Interviewer: The target is a DUF11 domain-containing protein from an unclassified Novosphingobium.

Target sequence: MLAAALSATKTSRVISDPVNGTTNPKMIPGATIEYCIAVSNAAGSAAATSVAVNDPLPANLTFDAGFGVKTNGSVVSGVCQADGTGVGDFTSNTVTGTIASVAASETKTLVFRASIN

Starting binder: GSSYVDFSVIQKPEKSKIASAGEISEDFEYEYEEYDGEIPDEILIKYGLDPSEEYEYEYSYSEQPPVEITNSDGETIKLYSPDAIVNPRLVLN

Predicted structure:
Amino acid sequence: MLAAALSATKTSRVISDPVNGTTNPKMIPGATIEYCIAVSNAAGSAAATSVAVNDPLPANLTFDAGFGVKTNGSVVSGVCQADGTGVGDFTSNTVTGTIASVAASETKTLVFRASIN
Amino acid sequence: GSSYVDFSVIQKPEKSKIASAGEISEDFEYEYEEYDGEIPDEILIKYGLDPSEEYEYEYSYSEQPPVEITNSDGETIKLYSPDAIVNPRLVLN
């Protein structure tokens, strides 16, 4: 019997900031940051199912409820996509979501945004 | 615009080396492009600051609870990363 062999990364990018807008934006107060948690399953492993992600939000950030939490997204050419159709949640200052399955050699993402206070 | 490629690369410093569980390192370095440009008065006012004073950005980092990822079989991995992860603050010069 095989088991899943999961690994994960968390990355970020600055979407905009109040000084520069979307042109070469910097991490300064008021910036909007997009975070991506990418979950990967090794080749030859069993599929992982109902993968629960829990990411407490730091006090210096404000969650972007308009963007929400997007689960079951993809990575294309090493770049995280905000294309997920699953819906996560933000409760108790924590981003949560479920990835339905991650097959062997597959990567699935959870994406959310927050702004710097 | 949506240019993930450019800023994902810039915003992905060697955090995984720093947040490795069960390891301790004295030399953690973040390679961020810090902002040192002019701060508009409206930004200063928004944060309750006096626009007649001189300010600069101070960047700090703090430990964060890990991201927890749990498979249906109960296996859990913890992804340690620095804060969100950069906490820029305006300080009076």

Designer: All structures and shifts in binding here are computed, not measured.

Interviewer: Would P66→H be expected to raise or lower binding?

Designer: Lower it, most likely. The binder's P66 only grazes target N54 and P56, yet with histidine no reliable pose emerges. Proline's rigidity may shape the loop leading into the binder strand that pairs with the target.

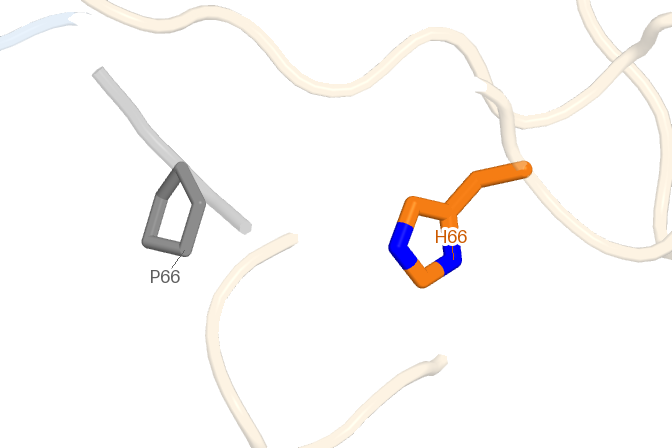
P66→H on the earlier pose, with the old side chain gray, the new one orange, and no target residue (blue in these close-ups) near enough to draw. Throughout, dashed lines are the polar contacts of just the one model drawn; only those that persist from model to model count as bonds in the text.

Interviewer: I10→L: gain, loss or wash?

Designer: A predicted wash, so I10 stays. Neither side chain holds a steady contact from this strand. The pose shifts, bringing binder F28 against target K10 and binder Y30 against target S12, without evident benefit.

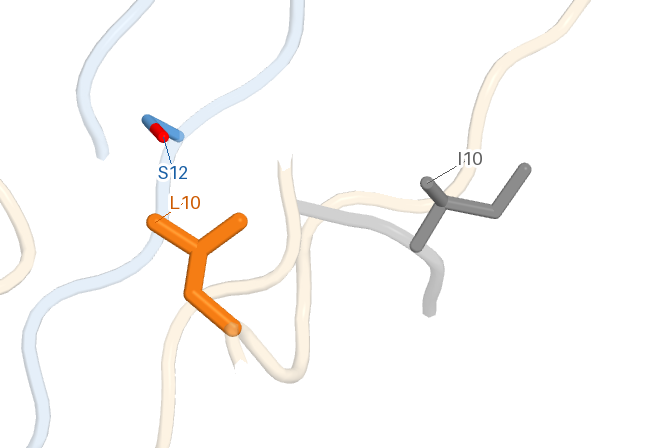
I10→L near target S12, with the old binder laid onto the new pose.

Interviewer: Does A84→M make a stronger binder, a weaker one, or neither?

Designer: Neither, by prediction, and alanine stays. It packs against target P58, while methionine meets target K10 in a shifted pose. One contact seems to substitute for the other.

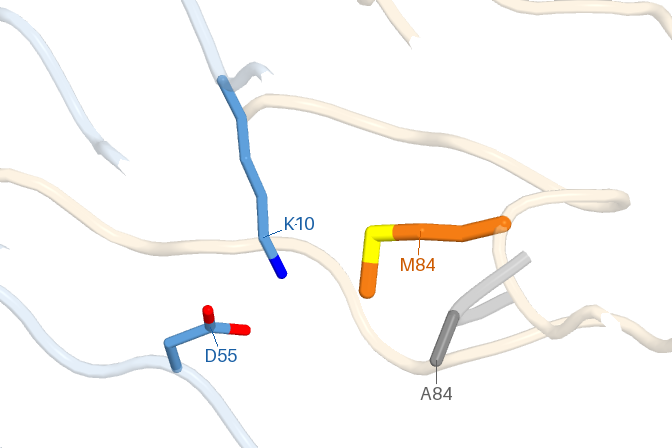
A84→M with target K10 and D55, the old binder laid onto the new pose.

Interviewer: With L79→V, does the binder become less sticky?

Designer: No, it is predicted to be stickier, and this mutant becomes the working design. Leucine lies against target A8, T9 and K10; the shorter valine, well suited to a strand, keeps A8 and T9. The binder resettles, giving up some packing on target V39, P56 and P58, while its Q64 hydrogen-bonds to target K10 and its S81 to that residue's backbone. Trimming the side chain may make room for those bonds.

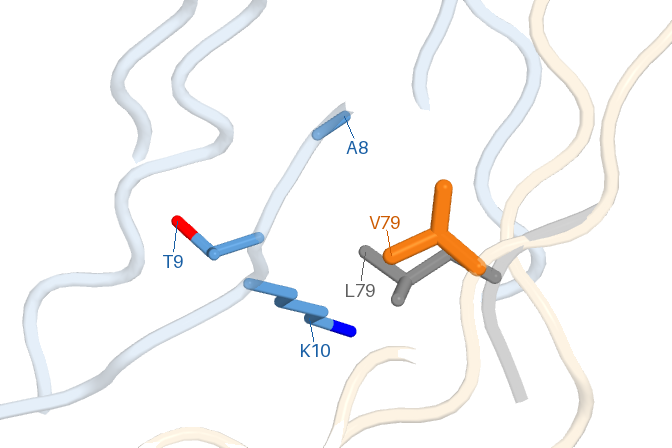
L79→V beside target A8, T9 and K10.

Interviewer: Should Y35→S raise or lower binding?

Designer: Lower it sharply, most likely. The binder's loop tyrosine rests on target V19, N20, K26 and I28. Serine is probably too small and polar to cover that patch, and the model finds no dependable pose.

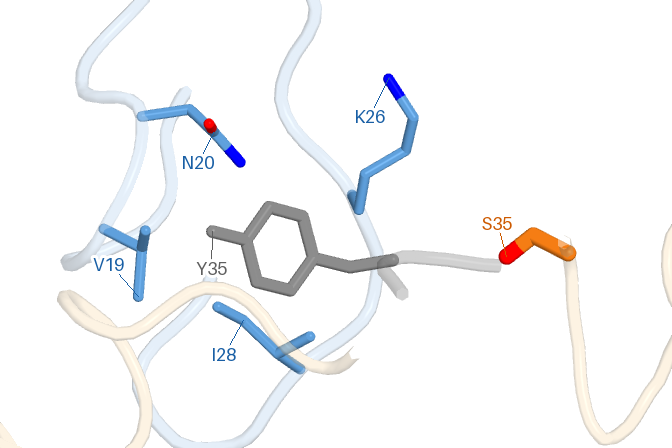
Y35→S on the earlier pose, with target V19, N20, K26 and I28.

Interviewer: Is E68→R a gain, a loss or a wash?

Designer: A predicted loss. Either residue pairs backbone to backbone with target N54, but elsewhere binder D83 loses its hydrogen bond to the backbone of target S12. The charge reversal may matter, though the local contacts don't show how.

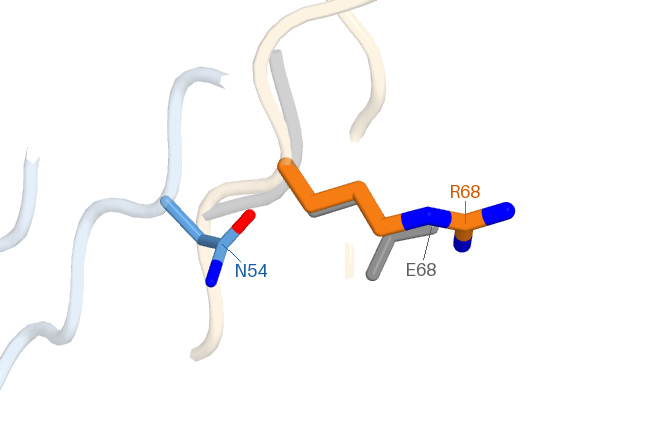
E68→R beside target N54.

Interviewer: How would you class N87→Q: stronger, weaker or unchanged?

Designer: Weaker, in the prediction. Both amides pack against target N60 from a binder strand. Glutamine's extra length may fit less well, but the contacts leave the drop unexplained.

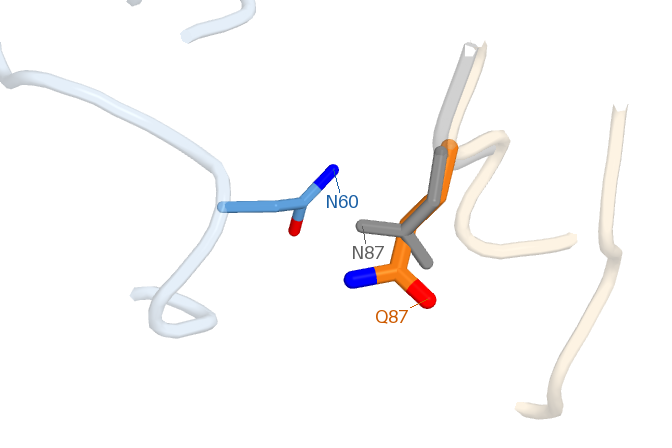
N87→Q beside target N60.

Interviewer: Does V86→I make the binder less sticky?

Designer: Yes, that is the prediction. Like valine, isoleucine packs on target M27 and hydrogen-bonds through its backbone to target N60. But the pose moves: packing on target P56 and P58 returns, while binder Q64 and S81 lose their hydrogen bonds to target K10. The added methyl group may push the binder out of its better seating.

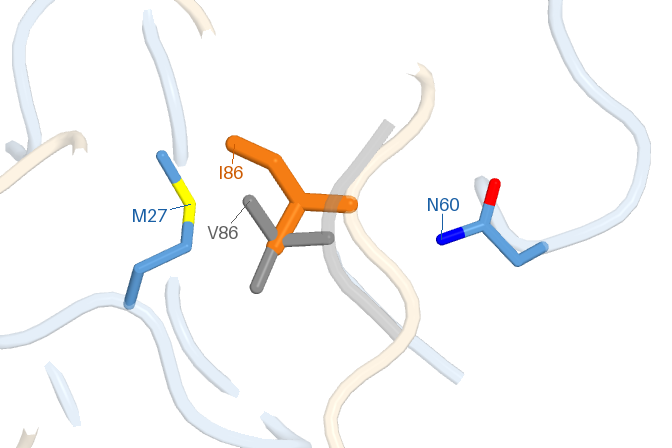
V86→I with target M27 and N60.

Interviewer: Which way would Y35→I move binding?

Designer: Down, most likely. The tyrosine's packing on target V19, N20, K26 and I28 again gives way to an uncertain pose. The predicted penalty is smaller than with serine, suggesting that hydrophobic bulk helps but cannot replace the broad aromatic side chain.

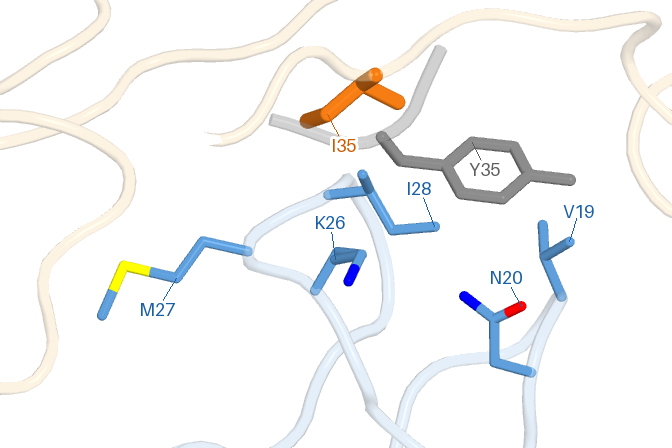
Y35→I on the earlier pose, with target V19, N20, K26, M27 and I28.

Interviewer: Gain, loss or wash for Q64→M?

Designer: A predicted gain, and it joins V79 in the working design. Glutamine in this binder loop packs against target K10 and hydrogen-bonds to it. Methionine gives up the bond but touches the target's K10, Y35 and P58. A flexible, nonpolar chain plausibly suits a surface made of two rings and a lysine's hydrocarbon stem.

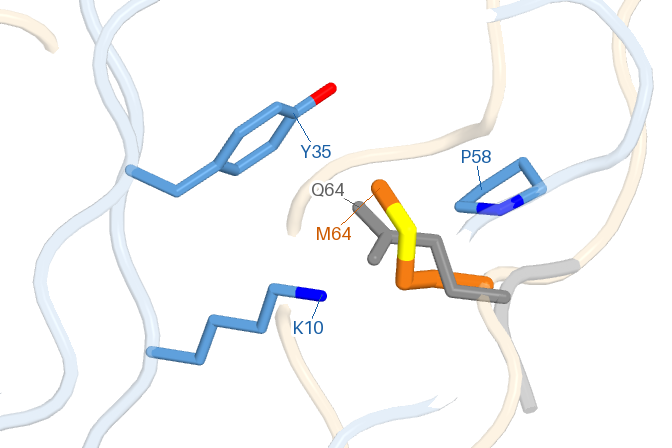
Q64→M among target K10, Y35 and P58.

Interviewer: Where does K46→L fall: stronger, weaker or unchanged?

Designer: Stronger, as modelled, so it is carried forward too. Neither residue at this helix position steadily touches the target, so the effect looks indirect. The pose shifts: binder F7 packs on target P29, binder S8 hydrogen-bonds to target N60, and binder I10 pairs its backbone with target M27. Meanwhile, binder E33 leaves target K26, and binder Y35 leaves target V19 and K26. Leucine may alter how the helix sits within the binder.

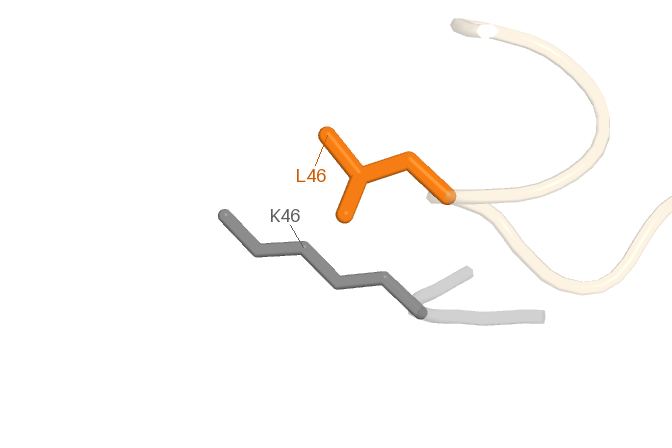
K46→L, with no target residue close enough to draw.

Interviewer: Is the P82→E mutant less sticky?

Designer: Yes, it is predicted to be much less so. The loop proline only brushes target K10, whereas glutamate makes a backbone hydrogen bond with it and packs on target T11. However, the contacts that binder F7, S8 and I10 gained with L46 vanish, and binder E33 and Y35 return to target K26 and V19. Proline's stiffness may be worth more than the new local contacts.

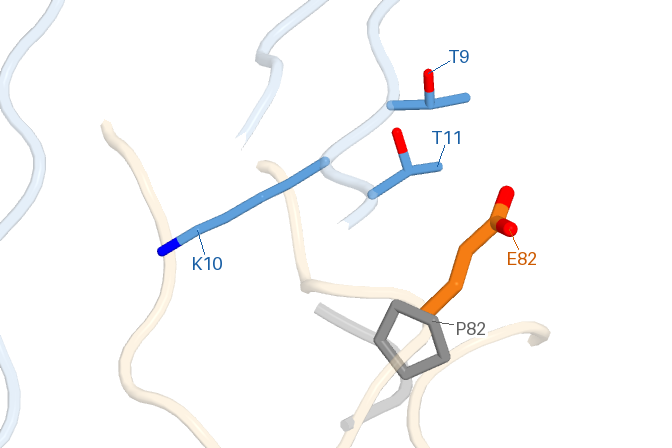
P82→E beside target T9, K10 and T11.

Interviewer: Would you expect S81→D to raise or lower binding?

Designer: Lower it considerably. Both residues pack on target K10, and aspartate forms no salt bridge despite the opposite charge. The binder again loses its F7, S8 and I10 contacts and regains the older ones. A charge next to the binder's own D83 may unsettle this loop.

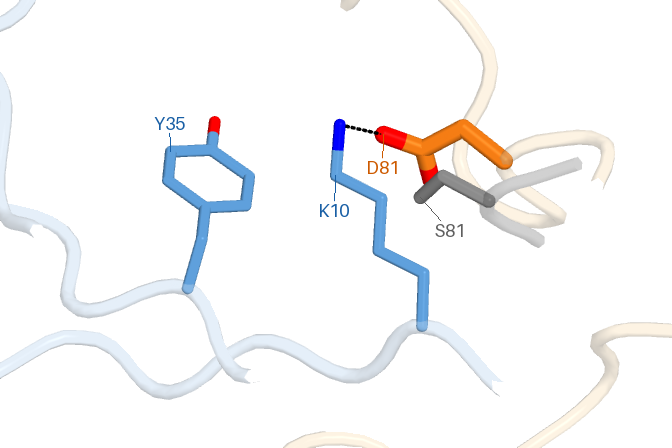
S81→D with target K10 and Y35.

Interviewer: And K12→E: gain, loss or wash?

Designer: A predicted loss. The binder's loop lysine hydrogen-bonds to target S12, including its backbone, and packs on target M27. Glutamate holds no steady contact, and the same older contacts replace the newer ones. It is shorter and cannot donate hydrogen bonds as lysine does, which probably explains the drop.

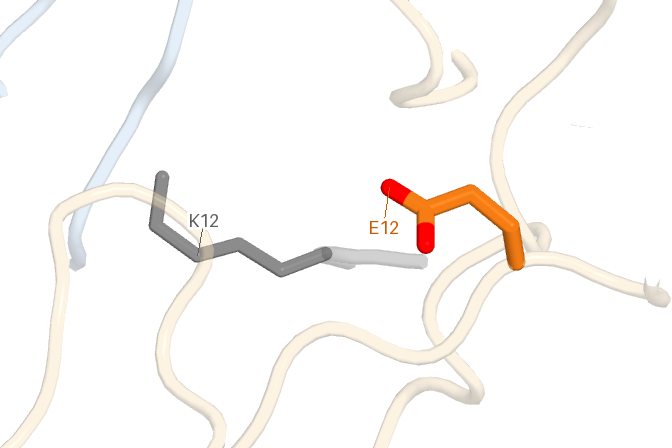
K12→E with the old binder laid onto the new pose and no target residue near enough to draw.

Interviewer: Is D83→S stronger, weaker or unchanged?

Designer: Far weaker, by prediction. Aspartate hydrogen-bonds to target S12, which serine scarcely reaches, and the binder slips back in the same way. The carboxylate's reach and ability to accept hydrogen bonds seem to help anchor this loop.

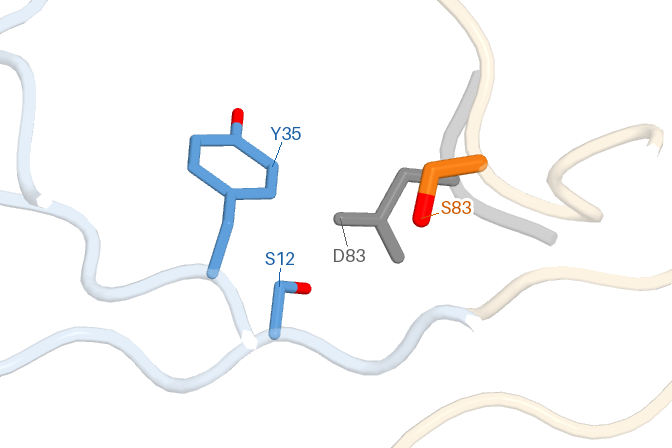
D83→S with target S12 and Y35.

Interviewer: On the current working design, does E68→R make the binder less sticky?

Designer: Yes, and here the predicted loss is large. The backbone pairing with target N54 survives, and binder Y47 gains packing on target P29, but binder K12 loses its hold on target S12 and M27. Both arginine mutants thus disturb contacts with S12, by a route that remains unclear.

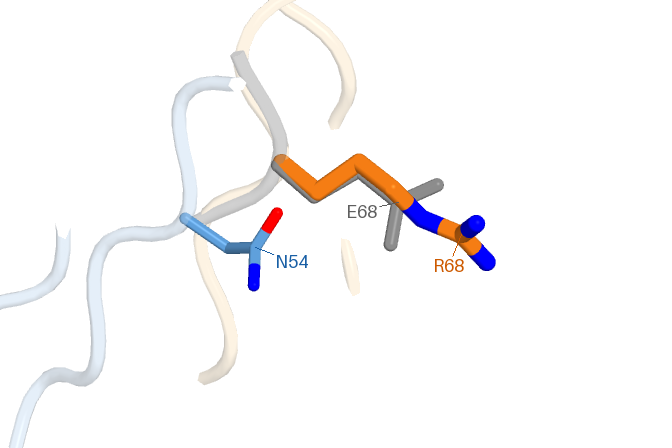
E68→R in the later working design, beside target N54.

Interviewer: Which design comes out best overall?

Designer: The one carrying L79→V + Q64→M + K46→L. It is predicted to bind far better than the start, with a confidently modelled interface.

Final binder: GSSYVDFSVIQKPEKSKIASAGEISEDFEYEYEEYDGEIPDEILILYGLDPSEEYEYEYSYSEMPPVEITNSDGETIKVYSPDAIVNPRLVLN

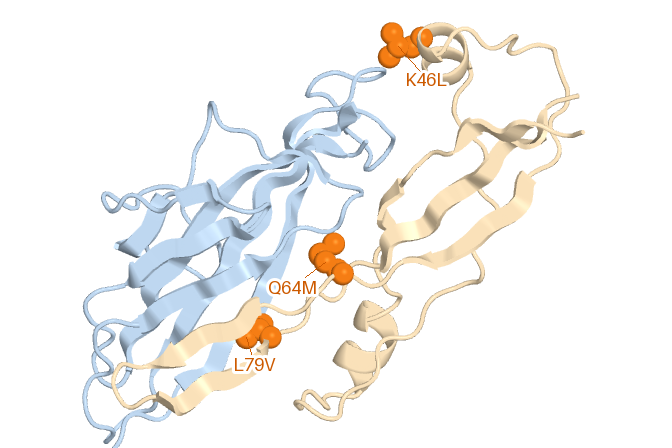
The final complex, with the target pale blue, the binder pale orange and the side chains that differ from the start as orange spheres.

Interviewer: So what does this target want from a binder?

Designer: The predictions favor backbone pairing supported by nonpolar packing. Binder E68, T70 and S72 pair with target N54, A52 and T49, while the branched V67 and I69 cover target I37, V39 and V53. Binder I77 and a compact valine at 79 lie along target L6 to T9, and methionine at 64 meets target P58.

At the target's P18, V19 and M27 to P29, the models favor hydrophobic partners such as binder F7, V9, I10, I39 and I43. They also favor lysine at binder 12 and aspartate at 83 to hydrogen-bond with target S12, and short polar S8 and N87 for target N60. Leucine at binder 46 seems to help from outside the interface.

They argue against replacing binder prolines 66 and 82, lengthening 86 or 87, reversing the charge at 12 or 68, shortening 83, or putting aspartate at 81. Tyrosine is preferred at binder 35, though that evidence comes from an earlier pose. An added local contact is not enough when the binder shifts and loses its hold elsewhere.